# Tuning a minibinder against a Mesorhizobium repeat protein

The target is a tetratricopeptide repeat protein from an unclassified Mesorhizobium, and the sequence used may be just one domain of it.

Target sequence: MGEYARAIDDLSHSISLDPKNAATYYDRGIVYFYSGALAKARADFEQAATLKPDFAYSAIWLDLAQRRSGVGSHLKGWIGKVDMTKWPAPVIRMLLGEQTPADTLKAADDPDATTKTGQLCEANFYTAELSQLQGRNDEALRLYRAVISDCSKGFGGYDGARSALRELGVTP

The binding site lies mostly on the target's first helices, where nonpolar side chains sit among charged ones, and extends to a loop near its C-terminal end. The binder is a helical miniprotein of 65 residues.

Starting binder: SLSEEDQDKIVDEVMEIYDNSSPETSNFFGALRKYARDNKEEIDLEEKLKLLRKFKRRLAERLQQ

Here is the predicted structure of the unmutated complex.
Amino acid sequence: MGEYARAIDDLSHSISLDPKNAATYYDRGIVYFYSGALAKARADFEQAATLKPDFAYSAIWLDLAQRRSGVGSHLKGWIGKVDMTKWPAPVIRMLLGEQTPADTLKAADDPDATTKTGQLCEANFYTAELSQLQGRNDEALRLYRAVISDCSKGFGGYDGARSALRELGVTP
Amino acid sequence: SLSEEDQDKIVDEVMEIYDNSSPETSNFFGALRKYARDNKEEIDLEEKLKLLRKFKRRLAERLQQ
């Protein structure tokens, strides 16, 4: 609890010194998201996406924060400058309803094992988020557990999966 | 729990990753994810927040120089 507040203070100070740095808004948005401050997370992800519109993850996390908040998502309007020929484009298409979760998992494949593992972890986490929002709690639970089991703690979706499992009433 | 020296070493490496300007690593959490993957280190959320504070303080100092 105190660590979130202290990190937010330092991020806010950094913003005051450099208010056009998209990365700092993105980082603060992530901390707000982890702490459950979804309205503030949305505001920061919007600013990050405005300042650096080619960074796909600002748009993705904005979409997640909007959906978790019960407000409408406008993902299509945020991705106009994102390179849709490379990862994480399959995740974006899935969130838009243009690609199935199964095809998104297939698209996570890569000849480099480290890259493949990271992309599978992202695909599983984002599919779990989508499944939960669609009321498919058993599928979401399975996918969050796969993230906890198979993914590095360095992956932000690991923390998101732990939080989601707690909200579903299970031990992470 | 990471020692102060280990935190400083990690932040040094994360700053270097961040400075290399890859799209995925042009922010703290992306750079930290790459660091953790490349070094096979498990860094929990509480530790990530402490490292974030050190990282942002160093960036703030850089901007004021």

All structures and binding outcomes here are computer predictions, not measurements. Each round makes one or more swaps in the binder and compares the result with the parent, the best design up to that point.

## Round 1: Arg33 to Glu

Swapping Arg33 to Glu in helix 2 gives a far better predicted binder, which becomes the parent. The arginine forms a salt bridge with target Glu122 and a hydrogen bond to the backbone of target Gly118. Glutamate gives up both and brings a like charge near Glu122, though it still lies against target Gly154 and Phe155. These contacts do not explain the gain.

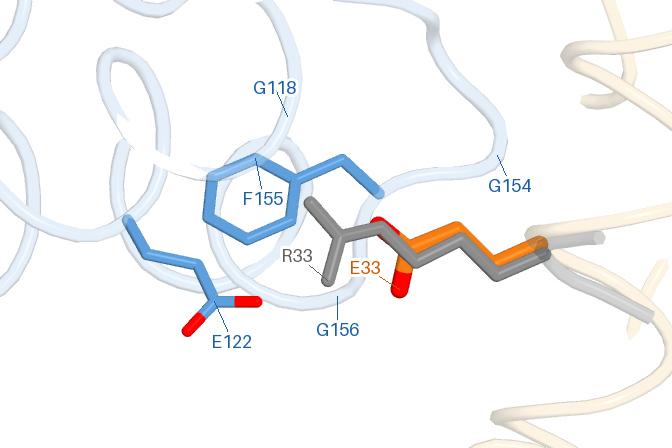
Arg33 to Glu near target Glu122, Gly154 and Phe155, with the old side chain gray, the new one orange and target residues blue. Throughout, dashed lines are the polar contacts of just the one model drawn; the text goes by what most predictions agree on, which may be fewer bonds.

## Round 2: Glu33 to Thr and Arg53 to Thr

With Glu33 to Thr and Arg53 to Thr, the modelled interface deteriorates sharply, and the parent stays. Thr33 hydrogen bonds to the backbone of target Gly154. In helix 3, Thr53 loses contact with target Ala7 and offers target Asp10 a hydrogen bond in place of a salt bridge. That weaker pairing may matter, but either swap could be responsible.

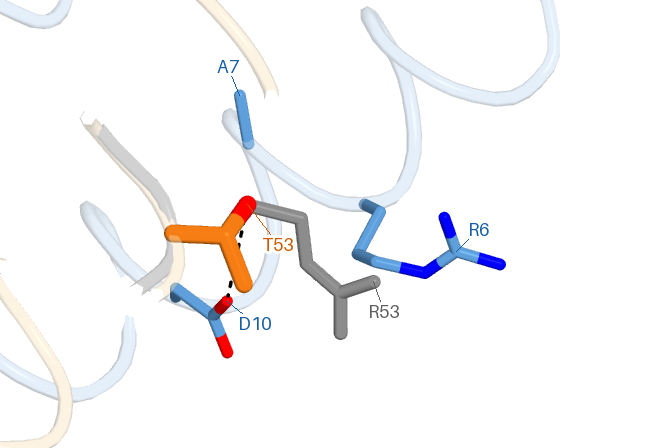
Arg53 to Thr beside target Arg6, Ala7 and Asp10.

## Round 3: Glu24 to Arg

Changing the loop residue Glu24 to Arg leaves the ranking about level, so it is not kept. Glutamate only grazes target Phe55 and Tyr57, whereas arginine rests against Tyr57 and forms a salt bridge with target Glu122. Meanwhile, binder Leu63 loses touch with target Asp18. A new salt bridge need not bring a net gain.

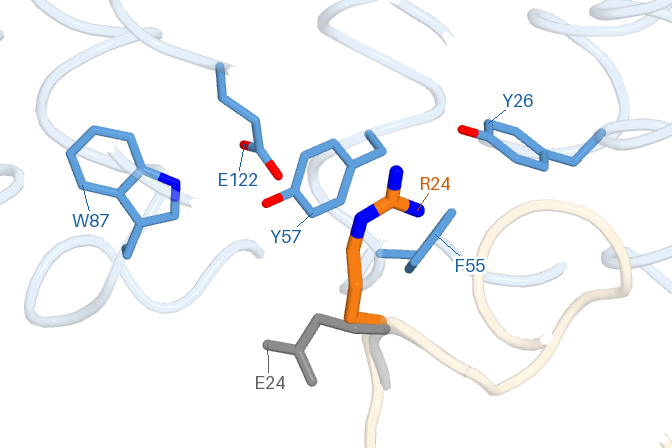
Glu24 to Arg with target Phe55, Tyr57 and Glu122.

## Round 4: Phe29 to Trp and Leu49 to Thr

Combining Phe29 to Trp with Leu49 to Thr yields a poorer predicted binder, and both are dropped. Tryptophan retains the phenylalanine's contacts with target Asp27, Ile30 and Val31 and adds Tyr26. The smaller Thr49 no longer reaches target Ala7 or Val31. Thinner nonpolar packing is a plausible cause, although the larger ring could also contribute.

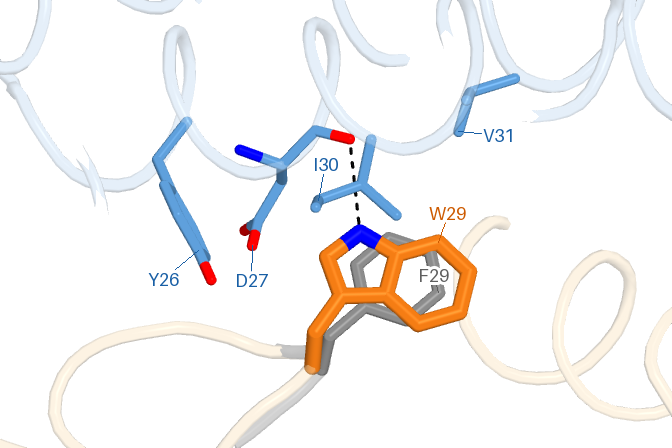
Phe29 to Trp among target Tyr26, Asp27, Ile30 and Val31.

## Round 5: Tyr18 to Trp

The design with Tyr18 to Trp in helix 1 ranks worse and is set aside. Tyrosine brushes target Asn21, while tryptophan makes no lasting contact. Binder Lys56 and Leu63 also lose packing against the target, hinting that the bulkier ring shifts how the binder sits.

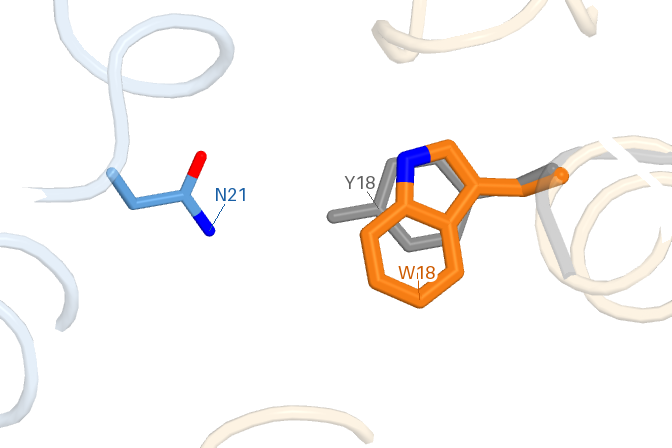
Tyr18 to Trp near target Asn21.

## Round 6: Lys48 to Thr

Taking Lys48 to Thr in helix 3 makes the design much less likely to bind, by the model, so lysine stays. It forms a salt bridge with target Asp159, hydrogen bonds to the backbone of target Lys153 and lies against Gly154. Threonine holds none of these contacts, presumably because it lacks both the reach and the charge.

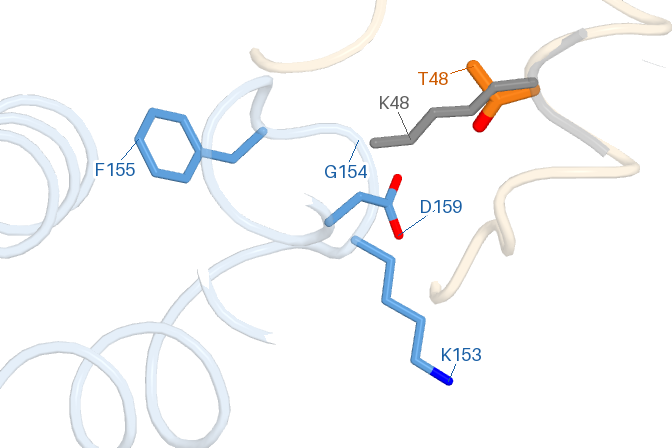
Lys48 to Thr facing target Lys153, Gly154 and Asp159.

## Round 7: Thr25 to Asp and Lys50 to Arg

After Thr25 to Asp and Lys50 to Arg, the modelled interface deteriorates, and neither is kept. Binder position 25 has no stable contact in either form. Arg50 turns the lysine's simple contact with target Glu3 into a salt bridge. That looks favorable, so the contacts leave the decline unexplained.

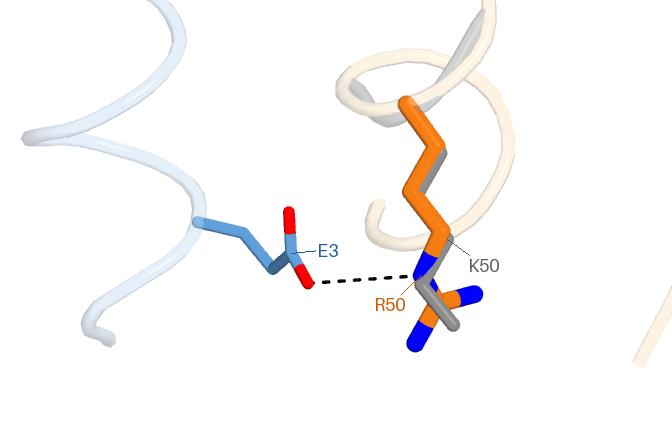
Lys50 to Arg beside target Glu3.

## Round 8: Ala36 to Asn

Replacing Ala36 with Asn in helix 2 produces a poorer predicted binder, which is discarded. Alanine just skims target Ser152 and Gly154, while asparagine presses against Gly154. Its amide gains no hydrogen bond to the target and may crowd the loop.

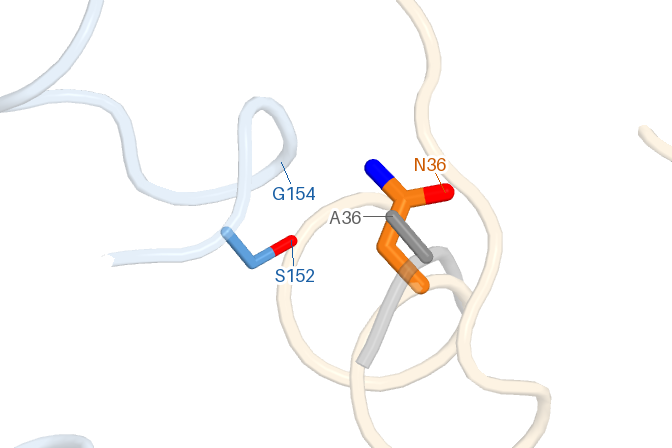
Ala36 to Asn next to target Ser152 and Gly154.

## Round 9: Glu33 to Leu

The swap of Glu33 to Leu ranks worse, and the parent keeps glutamate. Leucine touches the same target residues, Gly154 and Phe155, and removes the like charge near target Glu122. A nonpolar side chain might seem the better partner here, and the contacts offer no clear reason for the result.

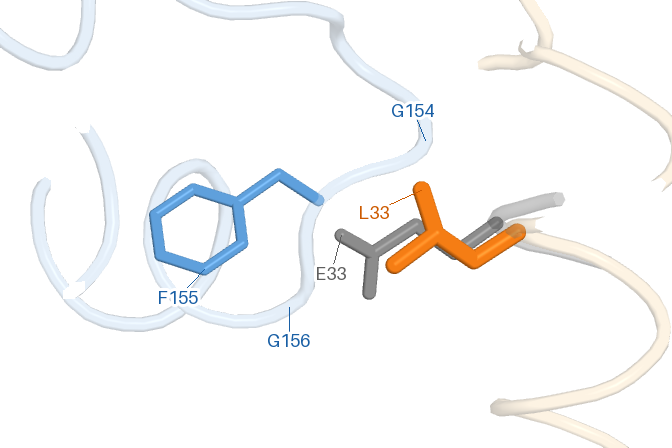
Glu33 to Leu against target Gly154 and Phe155.

## Round 10: Pro23 to Gln and Glu33 to Asp

Pairing Pro23 to Gln with Glu33 to Asp leaves the design less likely to bind, by the model, and the parent stands. Gln23 tightens a faint contact with target Phe55 and hydrogen bonds to the backbone of target Asp54. Asp33 still meets target Gly154 and Phe155. Losing proline's rigidity or shortening the acid could be the cost, but the two cannot be separated.

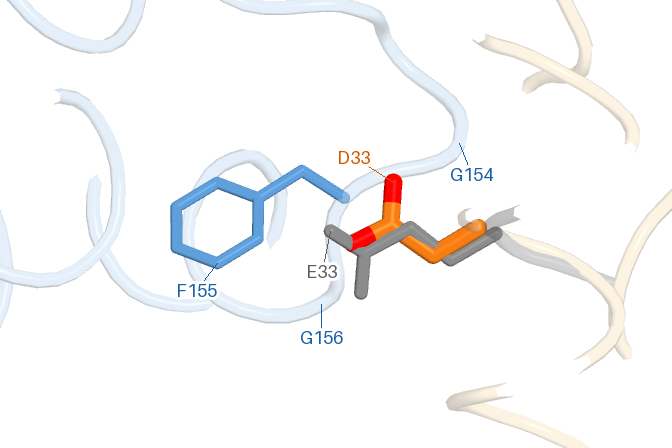
Glu33 to Asp beside target Gly154 and Phe155.

## Round 11: Phe28 to Gln and Phe29 to Lys

With Phe28 to Gln and Phe29 to Lys, the design ranks far worse and is abandoned. In the parent, both residues make backbone hydrogen bonds to target Asp27, and Phe29 covers target Ile30 and Val31. The variant cannot be placed reliably on the target. Replacing both rings with polar side chains may remove a hydrophobic anchor or unsettle the binder's own fold.

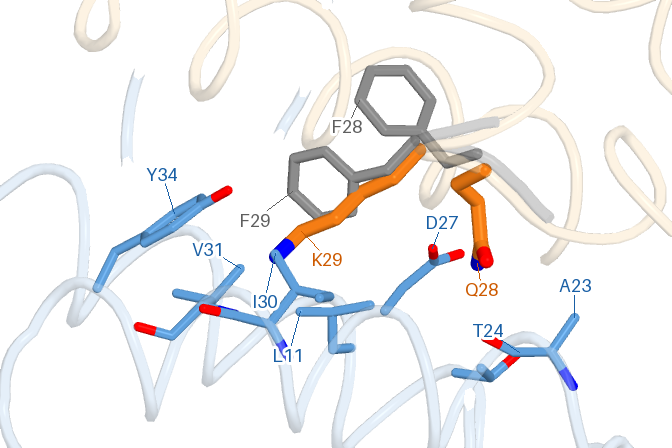
Phe28 to Gln and Phe29 to Lys, laid onto the parent's pose, near target Asp27, Ile30 and Val31.

## Round 12: Arg53 to Lys

Exchanging Arg53 for Lys gives a poorer predicted binder, so arginine remains. Lysine still touches target Asp10 but loses the salt bridge and the packing against target Arg6 and Ala7. Binder Arg57 loses its own bridge to Asp10 too. Positive charge alone seems insufficient, and arginine's longer reach and broad guanidinium group may hold this patch together.

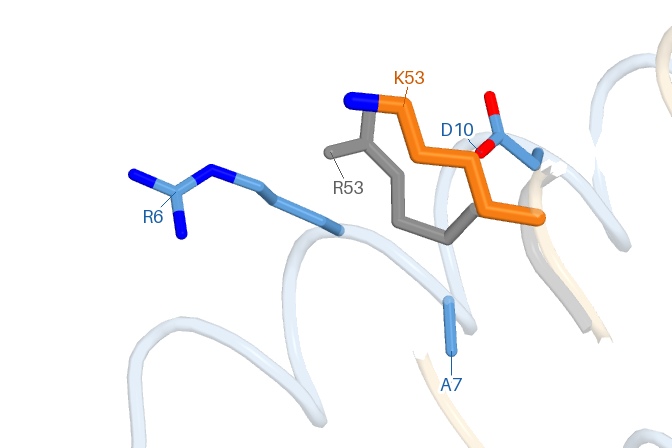
Arg53 to Lys with target Arg6, Ala7 and Asp10.

## Round 13: Lys56 to Tyr and Leu63 to Ala

With Lys56 to Tyr and Leu63 to Ala in helix 3, the modelled interface improves, and this design becomes the parent. Tyrosine gives up the lysine's salt bridge to target Asp27 and hydrogen bond to target Thr24. It keeps the packing on those residues and Leu11, adds target Ser14 and hydrogen bonds to Asp27.

Ala63 loses the leucine's contact with target Asp18 and only grazes target Leu17. Elsewhere, binder Tyr18 gains a hydrogen bond to target Asn21, and binder Leu52 reaches target Ala7. A ring with a polar tip plausibly suits this mixed surface, but the credit belongs to the pair of swaps.

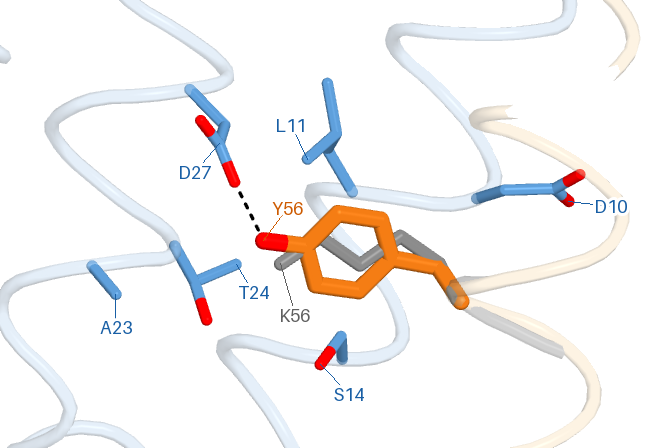
Lys56 to Tyr among target Leu11, Ser14, Thr24 and Asp27.

## Round 14: Glu61 to Lys

Reversing a charge with Glu61 to Lys yields a comparable predicted binder, and the parent is retained. Neither side chain holds a contact with the target, which probably explains the indifference.

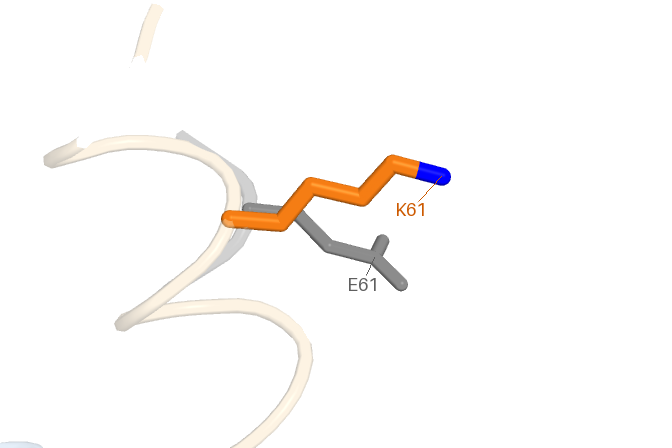
Glu61 to Lys, with no target residue close enough to draw.

## Round 15: Glu33 to Gly and Lys48 to Tyr

Together, Glu33 to Gly and Lys48 to Tyr rank worse and are not adopted. Glycine loses target Phe155 and scarcely meets Gly154. Tyr48 lies against target Asp159 but lacks the salt bridge and the hydrogen bond to target Lys153. Binder Leu45 and Leu49 also shed packing. The result fits a need for lysine, though glycine may weaken helix 2 as well.

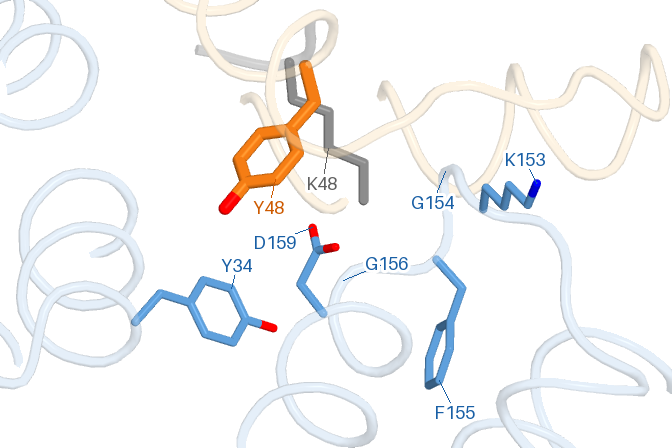
Lys48 to Tyr near target Lys153, Gly154 and Asp159.

## Round 16: Ala36 to Ser and Glu46 to Asp

The modelled interface holds steady with Ala36 to Ser and Glu46 to Asp, so the parent carries on. Serine adds a hydrogen bond to target Ser152, while neither acid at binder position 46 engages the target. Unlike asparagine, serine may be small enough to fit beside the loop.

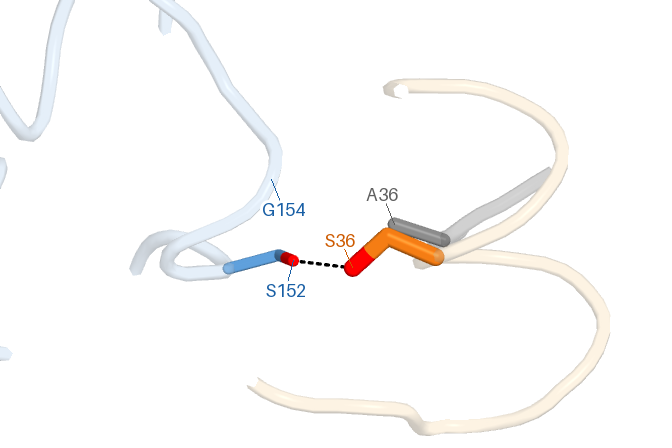
Ala36 to Ser beside target Ser152 and Gly154.

## Round 17: Asp6 to Glu and Ala36 to Ser

Combining Asp6 to Glu with Ala36 to Ser leaves the design about as likely to bind, by the model, and neither is carried forward. Binder position 6 stays clear of the target. This time serine merely brushes target Ser152 and Gly154, as alanine does, suggesting that its hydrogen bond is marginal.

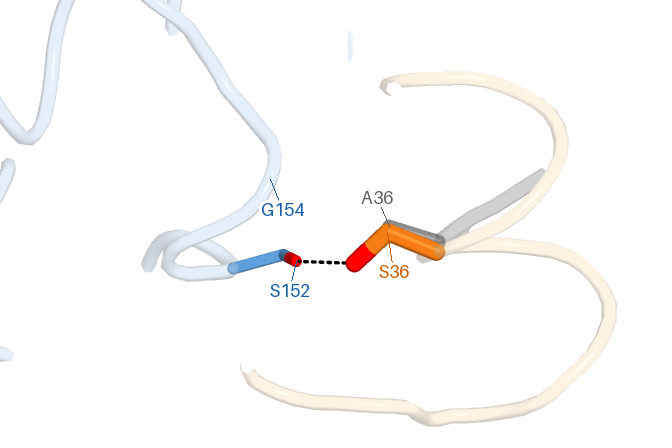
Ala36 to Ser with target Ser152 and Gly154.

## Round 18: Gln64 to Glu

Changing Gln64 to Glu makes no real difference to the ranking, and glutamine stays. Glutamate turns light contacts into a hydrogen bond with target His13 and packing against target Leu17. Contacts at the end of a helix, which often frays, may count for little.

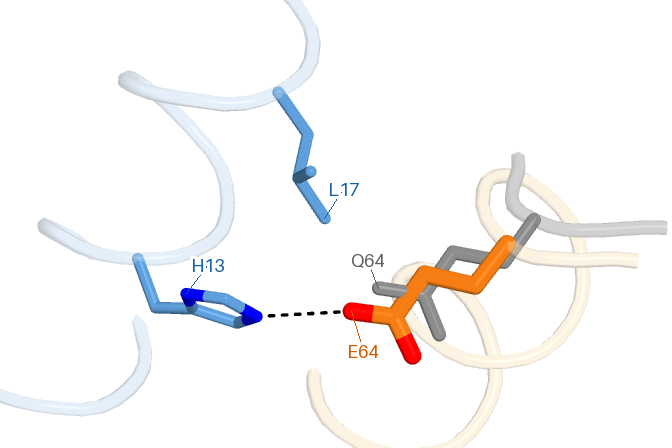
Gln64 to Glu near target His13 and Leu17.

## Round 19: Val11 to Ala

Trimming Val11 to Ala in helix 1 gives a similar predicted binder, leaving the parent in place. Neither residue makes a lasting target contact, and the binder appears to tolerate the smaller side chain.

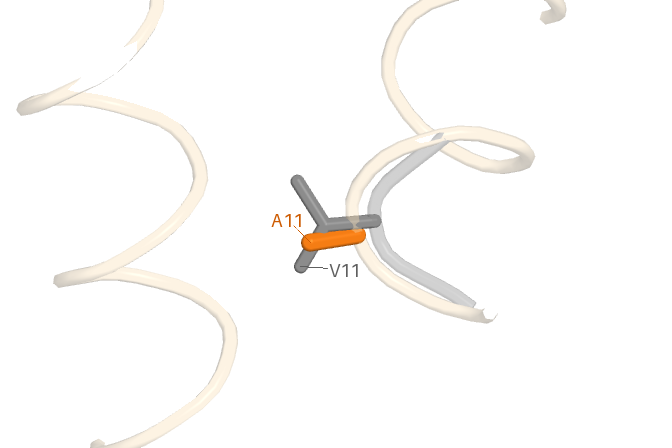
Val11 to Ala, with no target residue near enough to show.

## The resulting design

The best design comes from round 13 and carries Arg33 to Glu, Lys56 to Tyr and Leu63 to Ala. It is a far better predicted binder than the starting design, and its interface is modelled with confidence.

Final binder: SLSEEDQDKIVDEVMEIYDNSSPETSNFFGALEKYARDNKEEIDLEEKLKLLRKFYRRLAERAQQ

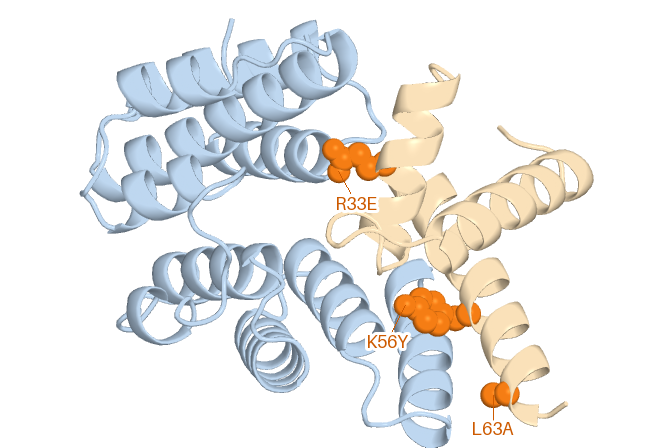
The whole final complex, with the target pale blue, the binder pale orange and the side chains that differ from the start as orange spheres.

## What this target wants from a binder

The predictions favor a nonpolar center edged with well-placed charges. Binder Phe29 covers target Ile30 and Val31, with Phe28 beside it, while Leu45, Leu49 and Leu52 line the target's first helices. The evidence for keeping Phe28, Phe29 and Leu49 comes from paired swaps.

Single swaps support a long, positive lysine at binder position 48 for target Asp159 and the neighboring loop, and arginine at 53 for target Asp10. They also favor glutamate over arginine or leucine at 33, for unclear reasons, and tyrosine over tryptophan at 18. Tyrosine at 56, against target Leu11 and Asp27, is favored in combination with alanine at 63. Binder position 36 appears to need something small, such as alanine or serine.

The predictions argue against making both phenylalanines polar, shortening Lys48 or treating lysine as a stand-in for Arg53. They also discourage judging a swap by its new bonds alone, since those added at binder positions 24, 36 and 64 bring no clear predicted gain.